# Nanobody substitutions against an Acinetobacter WG repeat-containing protein

The nanobody covers a patch of strands and loops, mostly near the C-terminus of its target, a WG repeat-containing protein from Acinetobacter. Hydrophobic side chains lie there among polar groups and exposed backbone. All structures and outcomes here are computed, and no experiment supports them.

Target sequence: MKRTEIFNNFQCPFINGIFLHNGEIFVLDYRNKDNATVDIVRKLNFFDDKVKKADLIDFDYMGQISYADYQIRYGEGSFGGDGVVGLFLKNELVWFLFLENSNPFCKAIIKDHIVFVQSTNGVIFSIPIDNPQLLQVVKNPDFL

Starting nanobody: EVQLVESGGGLVQAGGSLRLSCVASGIIISDHVMAWYRQPPGNERDWVATIYSDIELYADSVKGRFTVSRDNAKNTLYLQMNSLEPEDTATYYCWDQAYVIWGQGTLVTVSS

Numbering is sequential along each chain, with no antibody scheme. Each step alters the incumbent, the best design so far. Target residues are labelled as such; all others are the nanobody's.

## His32Tyr/Ala98His

Q: What does His32Tyr/Ala98His do?

A: It is predicted to weaken binding, and no reliable complex emerges. His32 in CDR1 only grazes target Gln136 and Lys139, while Ala98 in CDR3 hydrogen-bonds to both through its backbone. Histidine may crowd that close approach, though the effects are not separated.

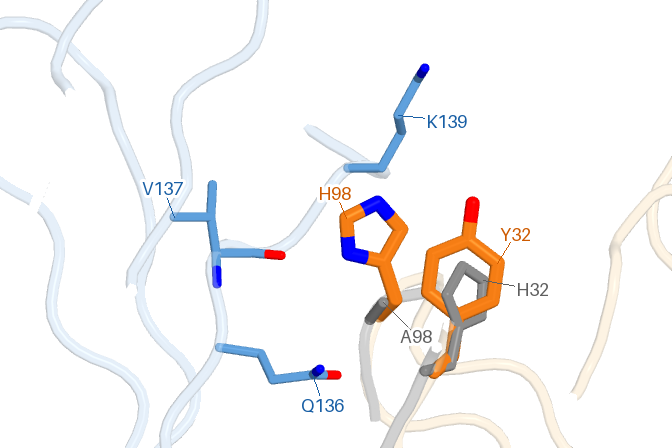
His32Tyr/Ala98His near target Gln136 and Lys139, with old side chains gray, new ones orange and target residues blue. Throughout, dashed lines are the polar contacts of just the one model drawn; a bond that most other predictions lack is treated as absent in the text.

## Val33Leu/Gln97Glu

Q: How does Val33Leu/Gln97Glu fare?

A: Computed binding goes down sharply, leaving placement uncertain. Val33 in CDR1 rests against target Leu134 and Gln136. Gln97 in CDR3 hydrogen-bonds to target Ser126 and the backbone of Ser126 and Leu134. Glutamate lacks its amide donor, a plausible cause.

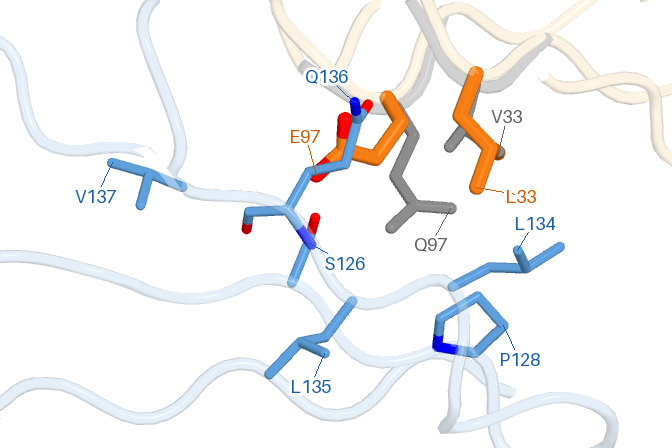
Val33Leu/Gln97Glu, overlaid on the earlier pose, near target Ser126, Leu134 and Gln136.

## Ile29Val/Ile55Leu

Q: What follows from Ile29Val/Ile55Leu?

A: The pair is expected to help and becomes the incumbent. Position 29 in CDR1 still has no stable contact, while Leu55 in CDR2 now brushes target Leu134. Framework Arg45 gains a salt bridge to target Asp112, although Val33 and Ala98 lose backbone hydrogen bonds to target Gln136. A subtle repositioning may be responsible.

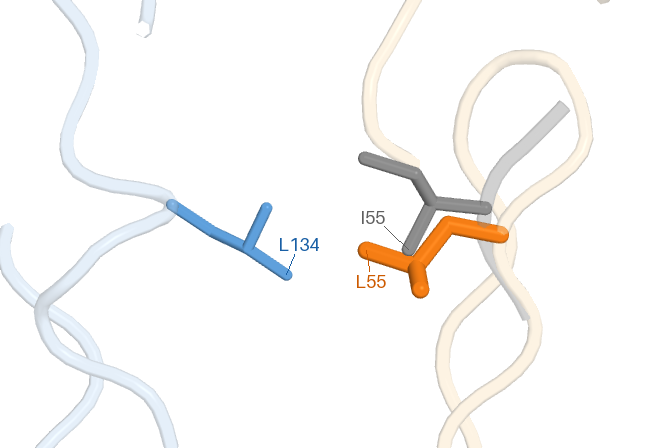
Ile55Leu beside target Leu134.

## Tyr52Ile/Gln97His

Q: What happens with Tyr52Ile/Gln97His?

A: It is expected to reduce affinity greatly, with no dependable docking. Tyr52 in CDR2 only skims target Asp39 and Leu134, so Gln97 is the likelier loss: a rigid histidine ring may be unable to reproduce its hydrogen bonds.

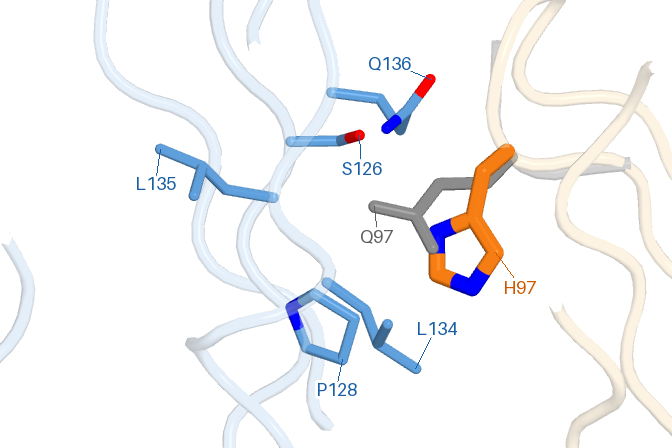
Gln97His, overlaid on the earlier pose, near target Ser126, Pro128 and Leu134.

## Trp95Asp/Ala98Gln

Q: Where does Trp95Asp/Ala98Gln lead?

A: It is computed to be highly unfavorable, and the complex becomes uncertain. Trp95 in CDR3 covers target Ile114, a hydrophobic partner ill suited to aspartate. Glutamine also adds bulk where Ala98 pairs with the backbone of target Lys139. Either could matter.

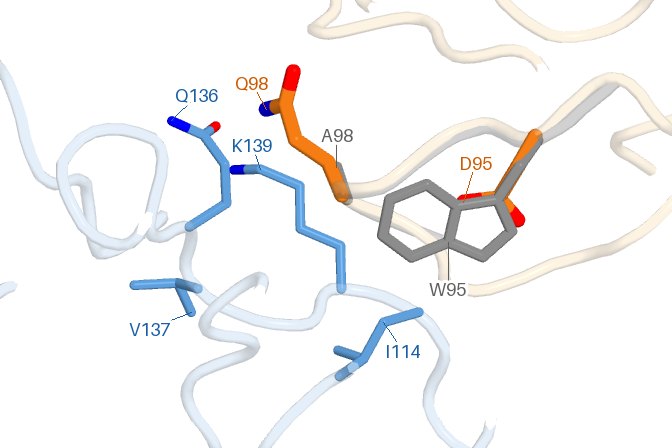
Trp95Asp/Ala98Gln, overlaid on the earlier pose, near target Ile114 and Lys139.

## Thr50Ser/Tyr99Ser

Q: What is the effect of Thr50Ser/Tyr99Ser?

A: It is expected to hurt. Without threonine's methyl, CDR2 position 50 hardly reaches target Leu134. Ser99 in CDR3 keeps the backbone hydrogen bond to target Asn140, but both it and Ala98 lose packing against target Lys139. Restored backbone bonds to target Gln136 apparently do not compensate.

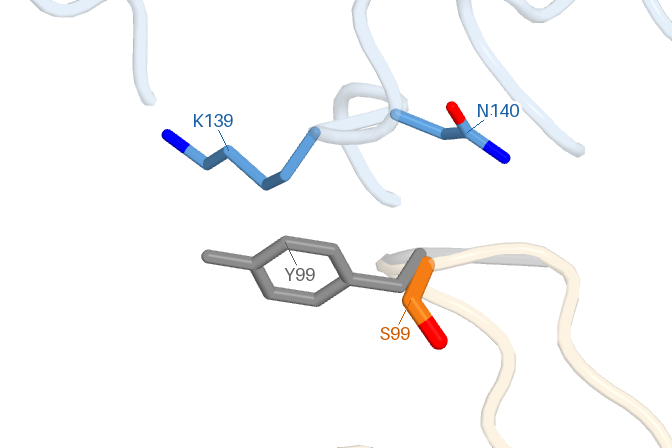
Tyr99Ser beside target Lys139 and Asn140.

## Leu57Val/Ile101Met

Q: Does Leu57Val/Ile101Met change anything?

A: Computed binding stays about level, so the incumbent stands. Shortened CDR2 residue 57 keeps target Asn131 but loses target Leu134, which Tyr52 and Leu55 now lean against, perhaps compensating. CDR3 position 101 gives up a faint contact with target Asn140.

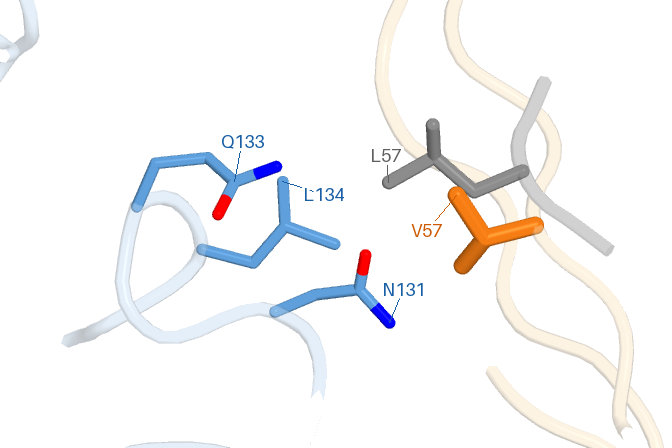
Leu57Val near target Asn131 and Leu134.

## Ala98Lys

Q: What does Ala98Lys do by itself?

A: It is predicted to weaken binding severely, with no trustworthy arrangement. Alanine nestles against target Lys139, their backbones hydrogen-bonded. A long, positive side chain may both crowd this spot and repel that lysine.

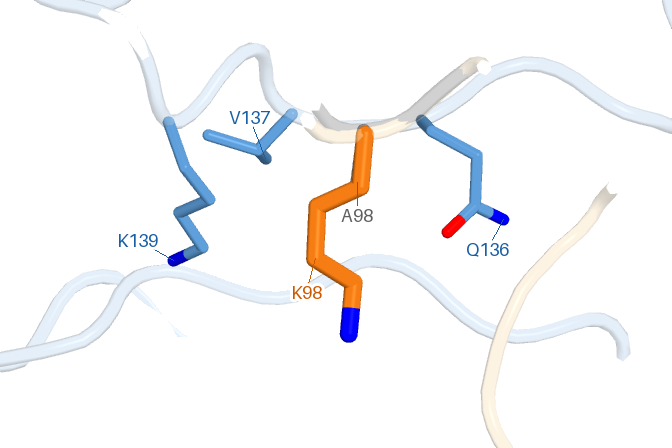
Ala98Lys near target Gln136, Val137 and Lys139.

## Trp95Ile/Ala98Leu

Q: How about Trp95Ile/Ala98Leu?

A: Computed binding drops steeply, and docking is unresolved. Both replacements are hydrophobic, but isoleucine offers target Ile114 less surface than tryptophan, and leucine is bulkier than alanine beside target Lys139. Shape seems to matter as well as polarity.

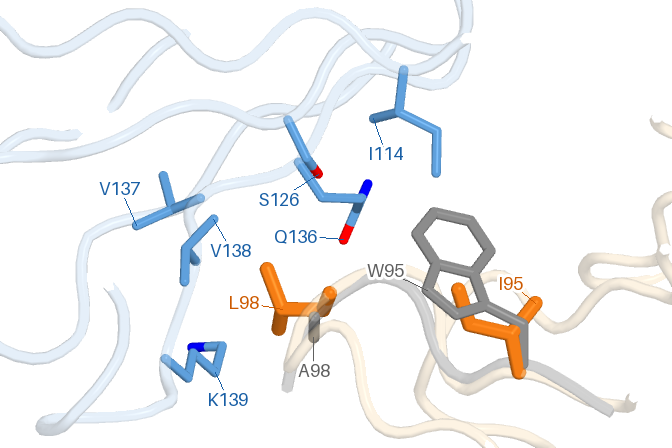
Trp95Ile/Ala98Leu, overlaid on the earlier pose, near target Ile114 and Lys139.

## Leu55Phe

Q: What comes of Leu55Phe?

A: It is computed to be unfavorable. Leucine's light touch on target Leu134 disappears, and phenylalanine finds no lasting partner. The ring may fit this edge poorly.

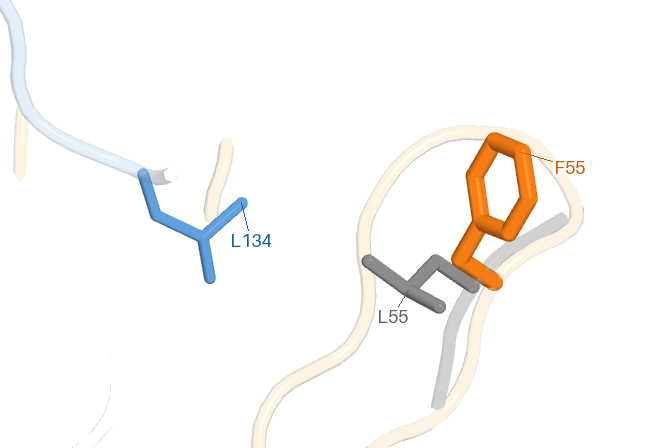
Leu55Phe beside target Leu134.

## Thr50Ser/Leu57Asp

Q: How does Thr50Ser/Leu57Asp turn out?

A: It is expected to hurt badly, leaving no credible complex. Both original residues touch target Leu134, and Leu57 also meets target Asn131. An earlier Ser50 variant still docks, which casts suspicion on placing a charge at 57 beside that hydrophobic leucine.

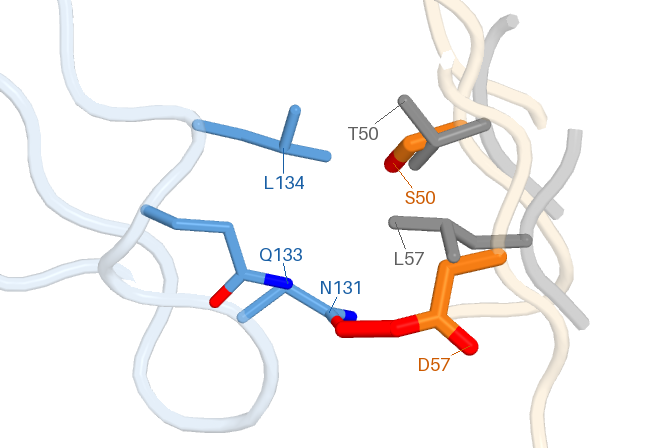
Thr50Ser/Leu57Asp near target Asn131 and Leu134.

## Tyr52Arg/Leu57Gln

Q: What does Tyr52Arg/Leu57Gln bring?

A: It is expected to reduce affinity markedly, and the orientation becomes unclear. Arginine could in principle pair with target Asp39, but both substitutions put more polar groups around target Leu134, possibly spoiling its hydrophobic cover.

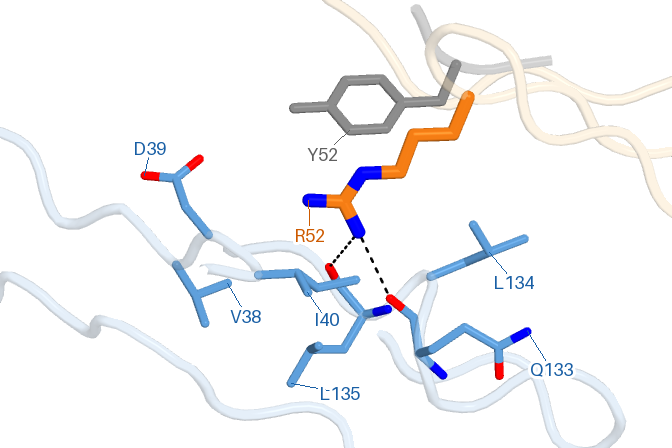
Tyr52Arg near target Asp39 and Leu134.

## Met34Leu

Q: What is the result of Met34Leu?

A: It is predicted to strengthen binding and is carried forward. Neither side chain at this CDR1 position makes persistent target contact, so contacts do not explain the gain. The position usually faces the nanobody's core, where leucine might steady the loop.

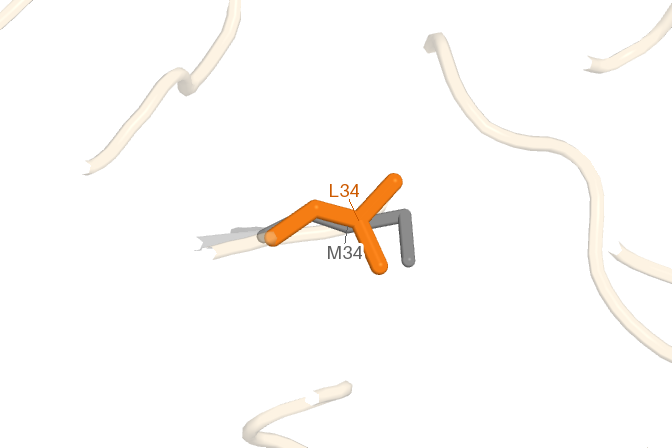
Met34Leu, with no target residue close enough to draw.

## Leu57Val/Gln97Gly

Q: What happens under Leu57Val/Gln97Gly?

A: Computed binding falls a long way, with no settled placement. Val57 is tolerated in an earlier pair, which points to Gly97. Glycine removes the side chain that bonds to target Ser126 and Leu134 and lies against target Pro128 and Gln136.

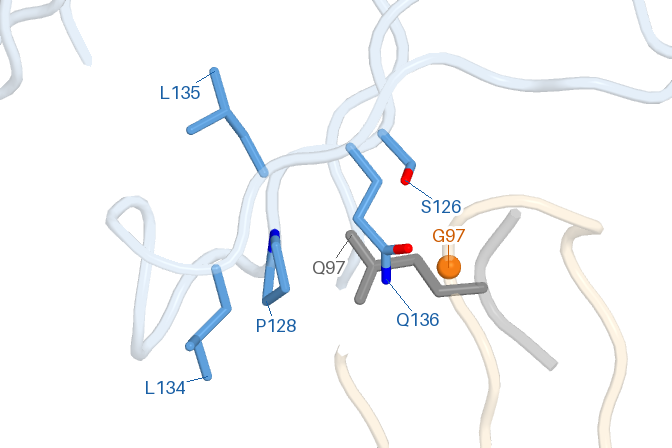
Gln97Gly near target Ser126, Pro128, Leu134 and Gln136.

## Val33Ile/Glu56Leu

Q: How does Val33Ile/Glu56Leu compare?

A: It is expected to enhance affinity and becomes the incumbent. Ile33 meets target Gln136 as valine does, and CDR2 position 56 stays without stable contact. Leu57 loses target Leu134, and framework Trp102 loses target Asp112. These contacts do not account for the gain, and neither substitution can be singled out.

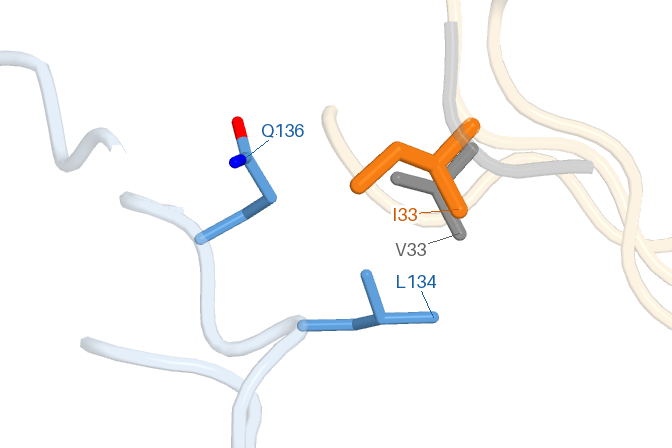
Val33Ile near target Leu134 and Gln136.

## Ala98Pro/Tyr99Arg

Q: What does Ala98Pro/Tyr99Arg produce?

A: It is computed to be strongly unfavorable, with no convincing fit. Proline lacks a backbone NH and may disrupt Ala98's pairing with target Lys139. Arginine replaces the ring lying against that lysine with a like charge.

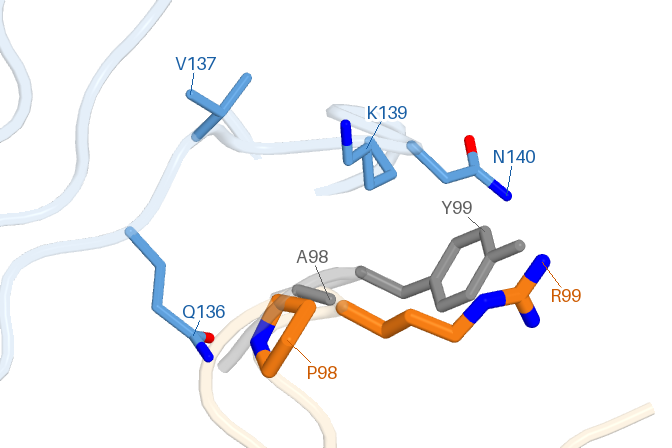
Ala98Pro/Tyr99Arg near target Lys139 and Asn140.

## The resulting design

The best design carries Ile29Val/Val33Ile/Met34Leu/Ile55Leu/Glu56Leu. Its predicted binding is far better than the start's, and its interface is modelled with confidence.

Final nanobody: EVQLVESGGGLVQAGGSLRLSCVASGIIVSDHILAWYRQPPGNERDWVATIYSDLLLYADSVKGRFTVSRDNAKNTLYLQMNSLEPEDTATYYCWDQAYVIWGQGTLVTVSS

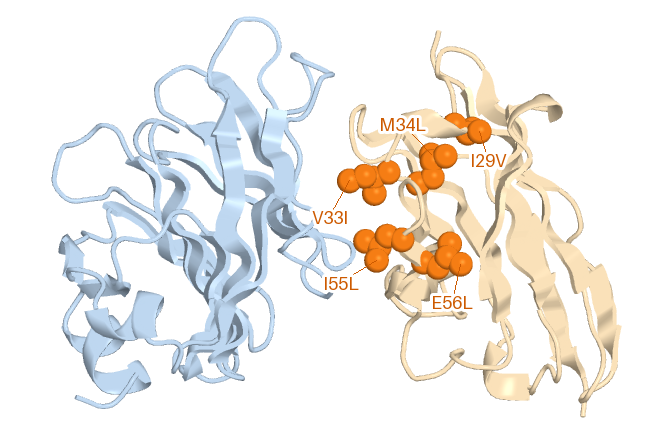
The final complex, with the target pale blue, the nanobody pale orange and side chains that differ from the start as orange spheres.

## What this target wants

The predictions favor preserving CDR3: Gln97's amide for target Ser126 and Leu134, a small Ala98 and aromatic Tyr99 at target Lys139, and Trp95 over target Ile114. Except for Ala98, this is inferred from paired substitutions. Val100, never varied, meets target Phe116, Val138 and Phe143.

The framework contributes too: Tyr37 and Trp102 contact target Ile114, Glu44 hydrogen-bonds to target Tyr67, Arg45 pairs with target Asp112, and Trp47 lies against target Asp130 and Asn131.

Modest aliphatic side chains are favored at 33, 55 and 57, near target Gln136, Leu134 and Asn131 respectively, along with leucine at 34. The predictions argue against replacing Gln97, enlarging Ala98, shrinking Trp95, putting phenylalanine at 55 or making position 57 polar.